# Changing an antibody Fv against archaeal prefoldin subunit beta

The binder covered a helical surface of archaeal prefoldin subunit beta, part of a molecular chaperone. The surface was rich in glutamine and positively charged arginine, with leucine, isoleucine and methionine among them.

Target sequence: MTSELPPQIQNQIAQLQQVQQQVQALSMQKSQIEAMQKESKMALEELERLADDAVIYRSVGELVIKTTKEESVSKLKDREETLSLRLQSISRQEERLTARFKQLQEQIQQALGPRAQ

Starting Fv: VH: EVQLVQSGAEVKKPGASVKVSCKASGYTFTDHIIHWVRQAPGQGLEWIGGINLKKGKTKYRQKFQGRVTMTADTSTSTVYMELSSLRSEDTAVYYCARTVTPYDSGSFDDGFDVWGQGTLVTVSS VL: DVQVTQSPSSLSASVGDRVTITCRSSQSDLEQALLILASWYLHKPGKAPQLLIYETFFRASGVPDRFSGSGSGTDFTLTISSLQPEDFATYYCMQESPGGSTFGQGTKVEIK

Modelled complex:
Amino acid sequence: MTSELPPQIQNQIAQLQQVQQQVQALSMQKSQIEAMQKESKMALEELERLADDAVIYRSVGELVIKTTKEESVSKLKDREETLSLRLQSISRQEERLTARFKQLQEQIQQALGPRAQ
Amino acid sequence: EVQLVQSGAEVKKPGASVKVSCKASGYTFTDHIIHWVRQAPGQGLEWIGGINLKKGKTKYRQKFQGRVTMTADTSTSTVYMELSSLRSEDTAVYYCARTVTPYDSGSFDDGFDVWGQGTLVTVSS
Amino acid sequence: DVQVTQSPSSLSASVGDRVTITCRSSQSDLEQALLILASWYLHKPGKAPQLLIYETFFRASGVPDRFSGSGSGTDFTLTISSLQPEDFATYYCMQESPGGSTFGQGTKVEIK
């Protein structure tokens, strides 16, 4: 990026850099959410192996609370649905940012012409 | 054109109930979640709750739990919000709004792109 | 319920200024914070709020490119790169999470 470029092109380059940063942030967030989803699936599998009256504890902030298998399964299924919806949202966001990135690249290339590489 | 048109202003006494309607047009009614937001005089915006029209599920701000009910009539493409046990602090303009993204596209609640015109509810003795 | 605080509560600026408004959640659970999305609204007296930014980053249809959103977790930012006379308004952020949505208290932007 050079300060000799027209202001419109400088703005487009700044937008391109912003989109790259946004894609990186989404990729990191996606990986973190996928890890949470994996953890939830593993917990559900272990809960299914327990007796219905098994003693179960759940951490809630600073508290450790006694709960039931039924409540734990219900909460983990709700969490799984939430994580799945968020991952679908992230995928849509990635698609839109990728399209915006390509659009900006084409606009910058057209404005610079043959001297751009 | 996508529109949300609300019922007219209401004047109520403390302890009464009010039911505000929000008629949707210009889109597939059940594809978007409808939310309710209010603004009391001199105050900011306050989210009240929302209704998922496909599943018939509601989500309410805890402050309103037990006092608010949201329903829909798909035959008229209308959502209703009923607020009971009214108090003077419930005096506000009440808005309905829909989500940008259709529910089935993977977002539950994102931005609200279309808003109703607002309904003034005045609670006074 | 989670509290959402905007900063500043009000500001005065001139046409052409860069304006930044922040929106912070009281959410302390890092996993819950990963699920938060932000949206931004412009609100003028006597009118319904107008969506500017949804899903943290994306401008709503018809919104000029001087408006941009950023952030993640509990901290979100609206930036107006070059303030225009029509941008005099109160701005609200809304943070959406699985438990519901919460508006910030608003930021009044006055043009000098």

All structures and outcomes described here were computed, and none was measured in an experiment. Numbering runs sequentially along each chain and follows no antibody scheme. Residues marked heavy-chain or light-chain belong to the binder, and all others to the target. Each step was compared with the baseline, the best design up to that point.

## Step 1

Heavy-chain T99A and D110Y were predicted to be tolerated, and the baseline stayed. Neither CDR-H3 position held a steady contact before or after. Elsewhere, light-chain Phe57 gained packing against target Leu97, while heavy-chain Ser105 and light-chain Leu37 lost contacts.

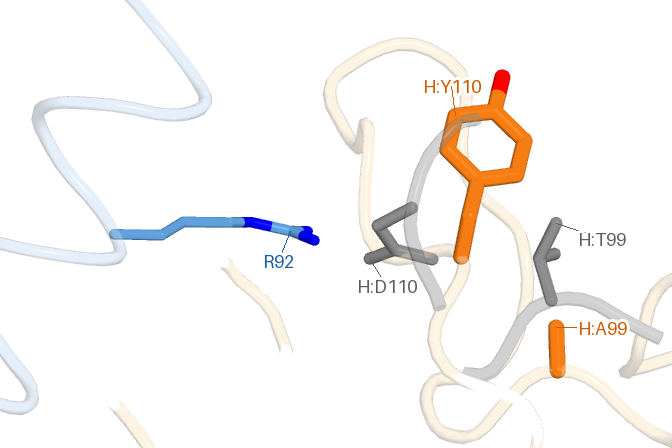
Heavy-chain D110Y and T99A are shown with target Arg92, with old side chains gray, new ones orange and target residues blue. Dashes in these pictures mark polar contacts in a single prediction; the discussion ignores those that don't recur across predictions.

## Step 2

With heavy-chain D31K, K57E and S105D, the design was predicted to bind far more weakly. It could not be placed reliably on the target. Of the replaced residues, only heavy-chain Ser105 had made a steady contact, a backbone hydrogen bond to target Arg92, but no single change could be blamed.

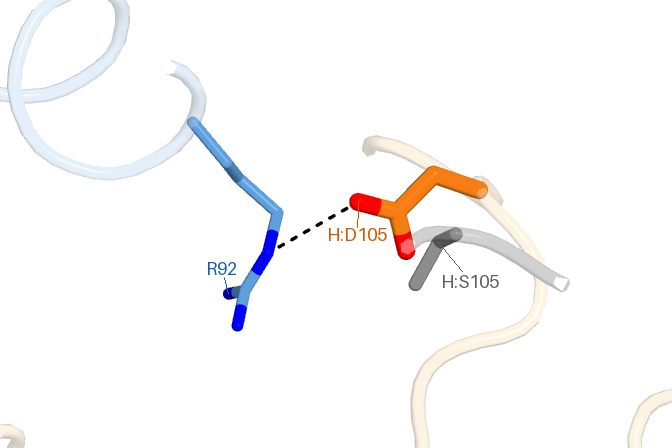
Heavy-chain S105D is shown with target Arg92.

## Step 3

Heavy-chain T101Q and S107D with light-chain L34Y were predicted to be very damaging. No dependable pose emerged. Heavy-chain Ser107 had hydrogen-bonded to target Arg92, and light-chain Leu34 had lain against Gln32 with a backbone hydrogen bond to Gln29. A bulkier tyrosine may have crowded that spot.

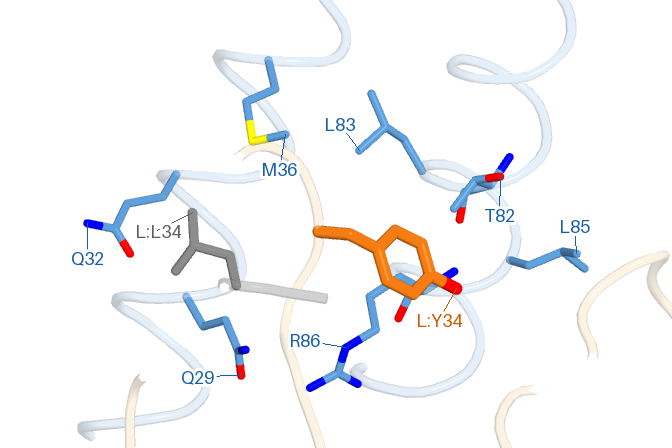
Light-chain L34Y, laid onto the earlier pose, is shown with target Gln29, Gln32, Met36 and Arg86.

## Step 4

Heavy-chain Y103H and S107I left predicted binding about the same and were not kept. Heavy-chain position 107 exchanged its hydrogen bond to target Arg92 for nonpolar contact with Leu85, possibly an even trade. Heavy-chain position 103 made no lasting contact in either form.

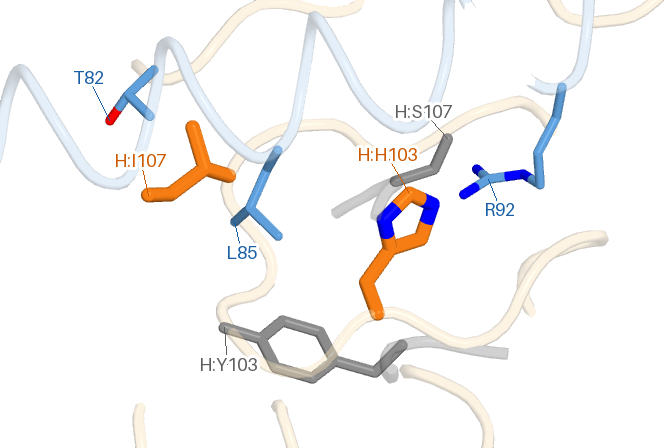
Heavy-chain S107I and Y103H are shown with target Thr82, Leu85 and Arg92, the old binder laid onto the new pose.

## Step 5

Light-chain E31Q, Y54E and F58Y were predicted to weaken binding greatly. The variant's placement was uncertain. Light-chain Glu31 had formed a salt bridge with target Arg79, while light-chain Tyr54 and Phe58 had rested against Arg96. Removing a charge and an aromatic ring together may have cost too much.

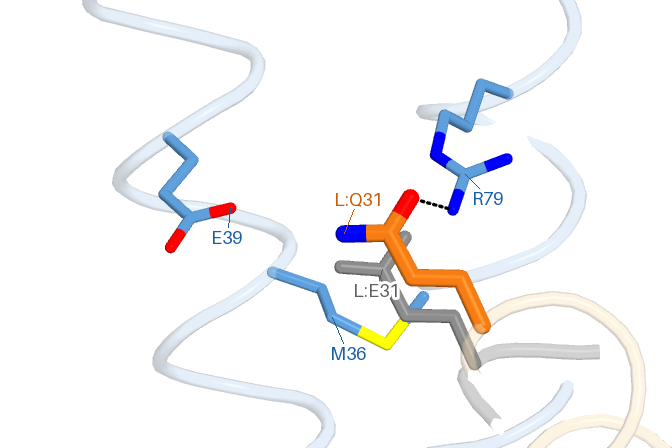
Light-chain E31Q is shown with target Met36, Glu39 and Arg79.

## Step 6

Heavy-chain G106T with light-chain L37Y was level by the score, so the baseline stood. Light-chain Tyr37 kept the leucine's contact with target Arg86 and added packing and hydrogen bonds at Ser89 and Gln93. Heavy-chain Ser105 lost its backbone bond to Arg92, perhaps offsetting these gains.

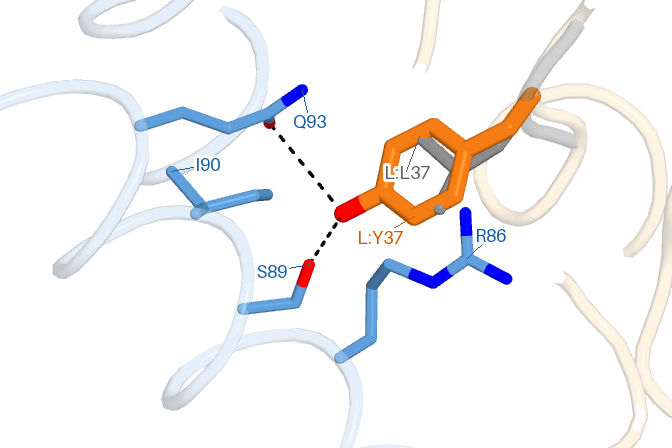
Light-chain L37Y is shown with target Arg86, Ser89, Ile90 and Gln93.

## Step 7

Heavy-chain T99D, Y103G and S105D were predicted to be tolerated but were not adopted. Heavy-chain position 105 gave up its bond to target Arg92 and only grazed Leu85. Salt bridges to Glu81 and Arg92 disappeared, while light-chain Asp65 gained hydrogen bonds to Asn11 and Gln15. This suggested that S105D alone did not explain step 2.

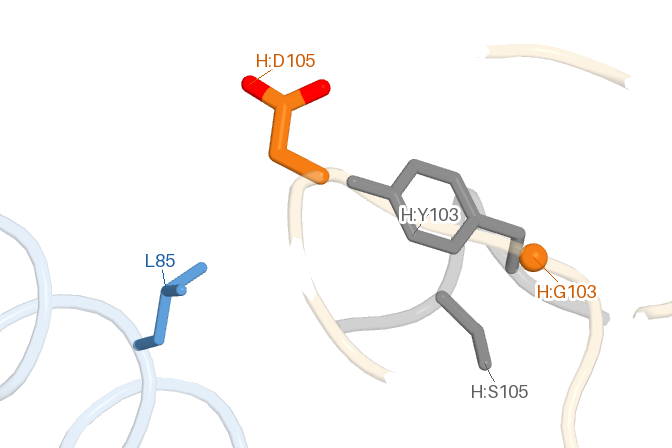
Heavy-chain S105D and Y103G are shown with target Leu85, the old binder laid onto the new pose.

## Step 8

Heavy-chain P102V and F108Y were predicted to strengthen binding and entered the baseline. Heavy-chain Tyr108 settled against target Leu85 and Arg86, whereas the phenylalanine had made no stable contact. Heavy-chain Tyr103 also gained packing and a hydrogen bond at Arg92.

Heavy-chain position 102 stayed out of steady contact, but removing its proline may have let CDR-H3 rearrange. The credit belonged to the pair.

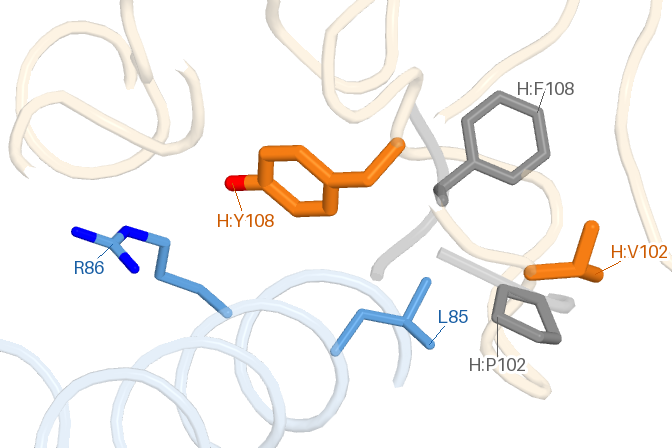
Heavy-chain F108Y and P102V are shown with target Leu85 and Arg86.

## Step 9

The design carrying heavy-chain Y103R and light-chain L37F was inferior by the score. Heavy-chain Arg103 lost the tyrosine's hold on target Arg92, plausibly because like charges repel. Light-chain Phe37 reached beyond Arg86 to Ser89 and Gln93, but this wider contact did not rescue the pair.

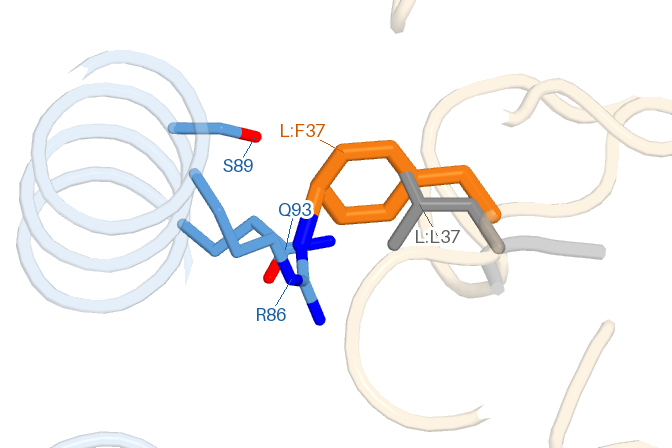
Light-chain L37F is shown with target Arg86, Ser89 and Gln93.

## Step 10

Heavy-chain Y103F with light-chain L34V and F57H was predicted to weaken binding sharply. Heavy-chain Phe103 no longer engaged target Arg92, suggesting that the tyrosine hydroxyl had helped position the ring. The shorter light-chain Val34 lost packing on Gln29, and its backbone hydrogen bond moved there from Arg86. Light-chain His57 added a hydrogen bond to Gln22, while light-chain Glu55 lost its bond to Gln93.

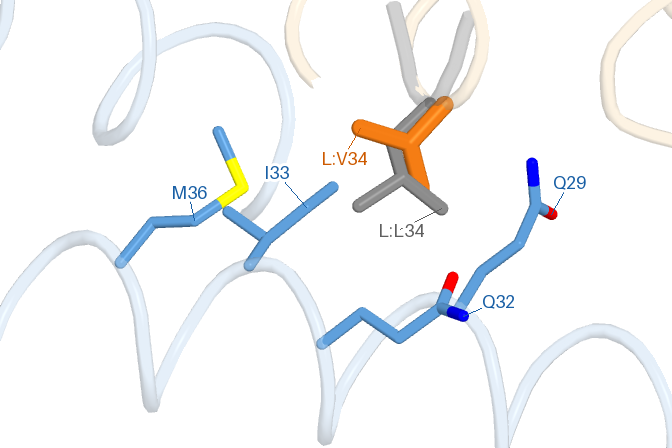
Light-chain L34V is shown with target Gln29, Gln32, Ile33 and Met36.

## Step 11

Heavy-chain D104W with light-chain L30F and F58S was predicted to bind about as tightly as the baseline, which was retained. Light-chain Ser58 replaced ring packing on target Gln93, Arg96 and Leu97 with a hydrogen bond to Arg96. New packing by light-chain Tyr54 and Phe57 may have compensated. Light-chain position 30 shifted from Met36 to Gln32, and heavy-chain position 104 remained unengaged.

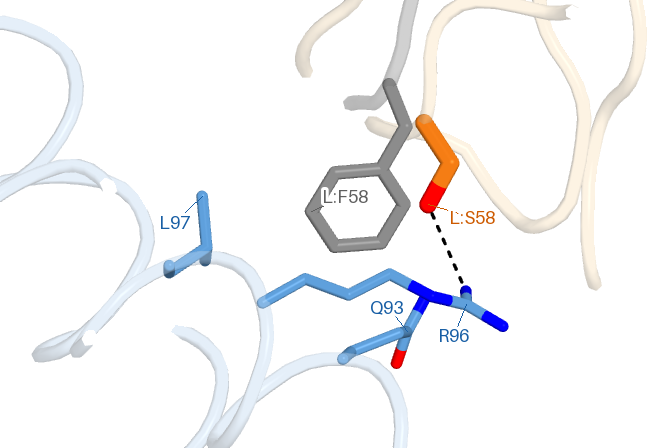
Light-chain F58S is shown with target Gln93, Arg96 and Leu97.

## Step 12

Heavy-chain I33T, S107G and D110Y were predicted to be advantageous and were carried forward. Heavy-chain Tyr110 leaned on target Ser89, a contact the aspartate had lacked, while contacts at the other changed positions stayed as they were. D110Y had made no such contact in step 1, so its reach probably depended on the surrounding loop, which glycine may have loosened.

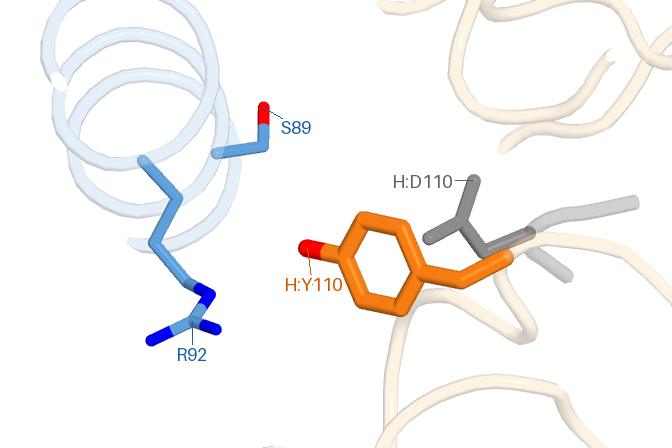
Heavy-chain D110Y is shown with target Ser89 and Arg92.

## Step 13

Light-chain L34Q, R59W and P98Y gave a design far inferior by the score. No reliable pose was found. Light-chain Leu34 had nestled among target Gln29, Gln32, Ile33 and Met36, a partly nonpolar patch that glutamine may suit poorly. The new rings could also have disturbed their loops, outweighing any relief from removing the positive charge near Arg100.

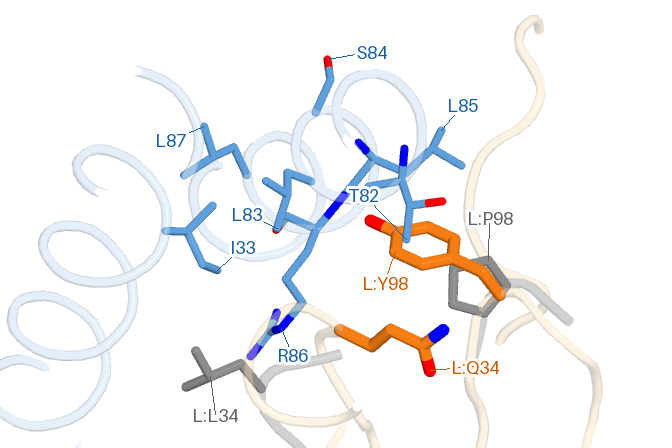
Light-chain L34Q and P98Y, laid onto the earlier pose, are shown with target Ile33, Thr82, Leu85 and Arg86.

## Step 14

Heavy-chain Y108W and Y110Q with light-chain E55Y were predicted to be severely damaging. The binder adopted a different pose, and both heavy-chain positions lost their packing in the patch formed by target Leu85, Arg86 and Ser89. Light-chain Tyr55 lay against Thr98 and Lys102, without the glutamate's salt bridge to Arg96 or backbone bond to Gln93. The original residues probably helped set the binder's position together.

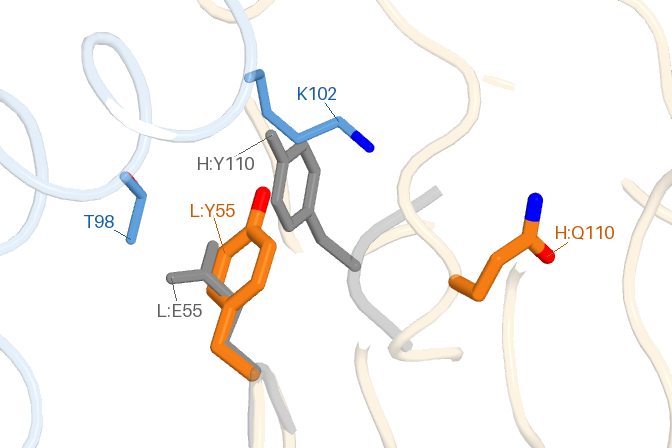
Light-chain E55Y and heavy-chain Y110Q are shown with target Thr98 and Lys102, the old binder laid onto the new pose.

## Step 15

With light-chain E31H, A33S and S97T, the design was predicted to bind more tightly and became the baseline. Light-chain His31 kept the packing on target Met36, Arg79 and Leu83, exchanging the Arg79 salt bridge for a hydrogen bond to Thr82. Light-chain Ser33 only brushed Gln29, and light-chain Thr97 made no persistent contact. Light-chain Leu30 and Leu35 gained packing on Met36 and Leu83 respectively, so CDR-L1 as a whole may have seated better.

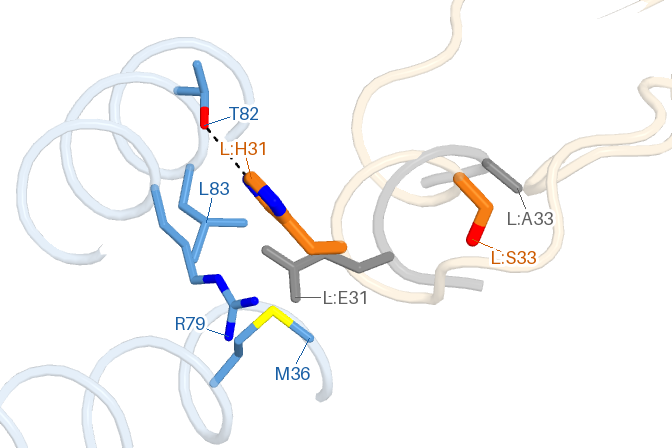
Light-chain E31H and A33S are shown with target Met36, Arg79, Thr82 and Leu83.

## Step 16

Heavy-chain G107M with light-chain H31I and L37E was predicted to bind much more weakly. Light-chain Ile31 lost the histidine's contacts with target Thr82 and Leu83. Heavy-chain Met107 pressed against Leu85, perhaps displacing heavy-chain Tyr108, which let go of Leu85 and Ser89. Light-chain Glu37 gained a salt bridge to Arg86 and a hydrogen bond to Gln93, apparently too little to compensate.

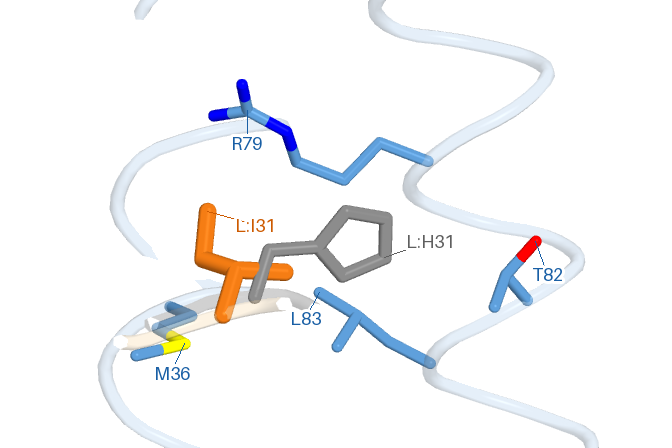
Light-chain H31I is shown with target Met36, Arg79, Thr82 and Leu83.

## Step 17

Light-chain H31E and F57Y were predicted to be tolerated, leaving the baseline unchanged. Light-chain Glu31 restored the salt bridge to target Arg79 in place of the Thr82 hydrogen bond. Light-chain Tyr57 kept packing on Gln22, Leu26 and Leu97 but lost Gln93. The tie cautioned against crediting histidine alone for step 15.

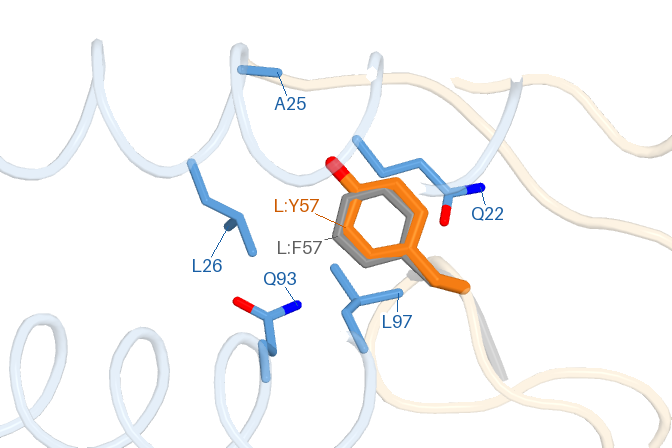
Light-chain F57Y is shown with target Gln22, Ala25, Leu26, Gln93 and Leu97.

## The resulting design

The best design came from step 15 and was predicted to bind far more tightly than the start, with a confidently modelled interface. It carried heavy-chain I33T, P102V, S107G, F108Y and D110Y, and light-chain E31H, A33S and S97T.

Final Fv: VH: EVQLVQSGAEVKKPGASVKVSCKASGYTFTDHTIHWVRQAPGQGLEWIGGINLKKGKTKYRQKFQGRVTMTADTSTSTVYMELSSLRSEDTAVYYCARTVTVYDSGGYDYGFDVWGQGTLVTVSS VL: DVQVTQSPSSLSASVGDRVTITCRSSQSDLHQSLLILASWYLHKPGKAPQLLIYETFFRASGVPDRFSGSGSGTDFTLTISSLQPEDFATYYCMQETPGGSTFGQGTKVEIK

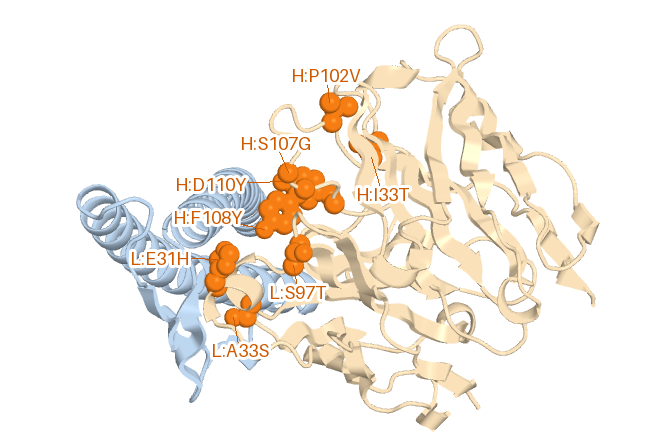
The final complex is shown with the target pale blue, the binder pale orange and side chains that differ from the start as orange spheres.

## What the predictions favored

Changes always came in groups, so preferences at single positions remained inferences.

The light chain carried most of the interface. Around target Ile33, Met36 and Leu83, the predictions favored leucines at light-chain positions 30, 34 and 35, although phenylalanine was tolerated at 30. Light-chain position 31 suited histidine or glutamate, each able to pack while making a polar bond. Light-chain Glu55 supplied a negative charge for target Arg92 and Arg96, and phenylalanine or tyrosine at light-chain position 57 covered Gln22, Leu26 and Leu97. Light-chain Tyr54 and Phe58 lay against Arg96, though the latter ring appeared replaceable.

In CDR-H3, the predictions favored heavy-chain Tyr103 against target Arg92 and heavy-chain Tyr108 across Leu85, Arg86 and Ser89. Tyrosine can lie along an arginine while offering a hydroxyl for hydrogen bonding.

The predictions disfavored combinations that replaced light-chain Leu34, Tyr54 or Glu55, put isoleucine at light-chain position 31, or replaced those heavy-chain tyrosines once they had engaged the target. Extra contacts at light-chain position 37 never came with a predicted gain.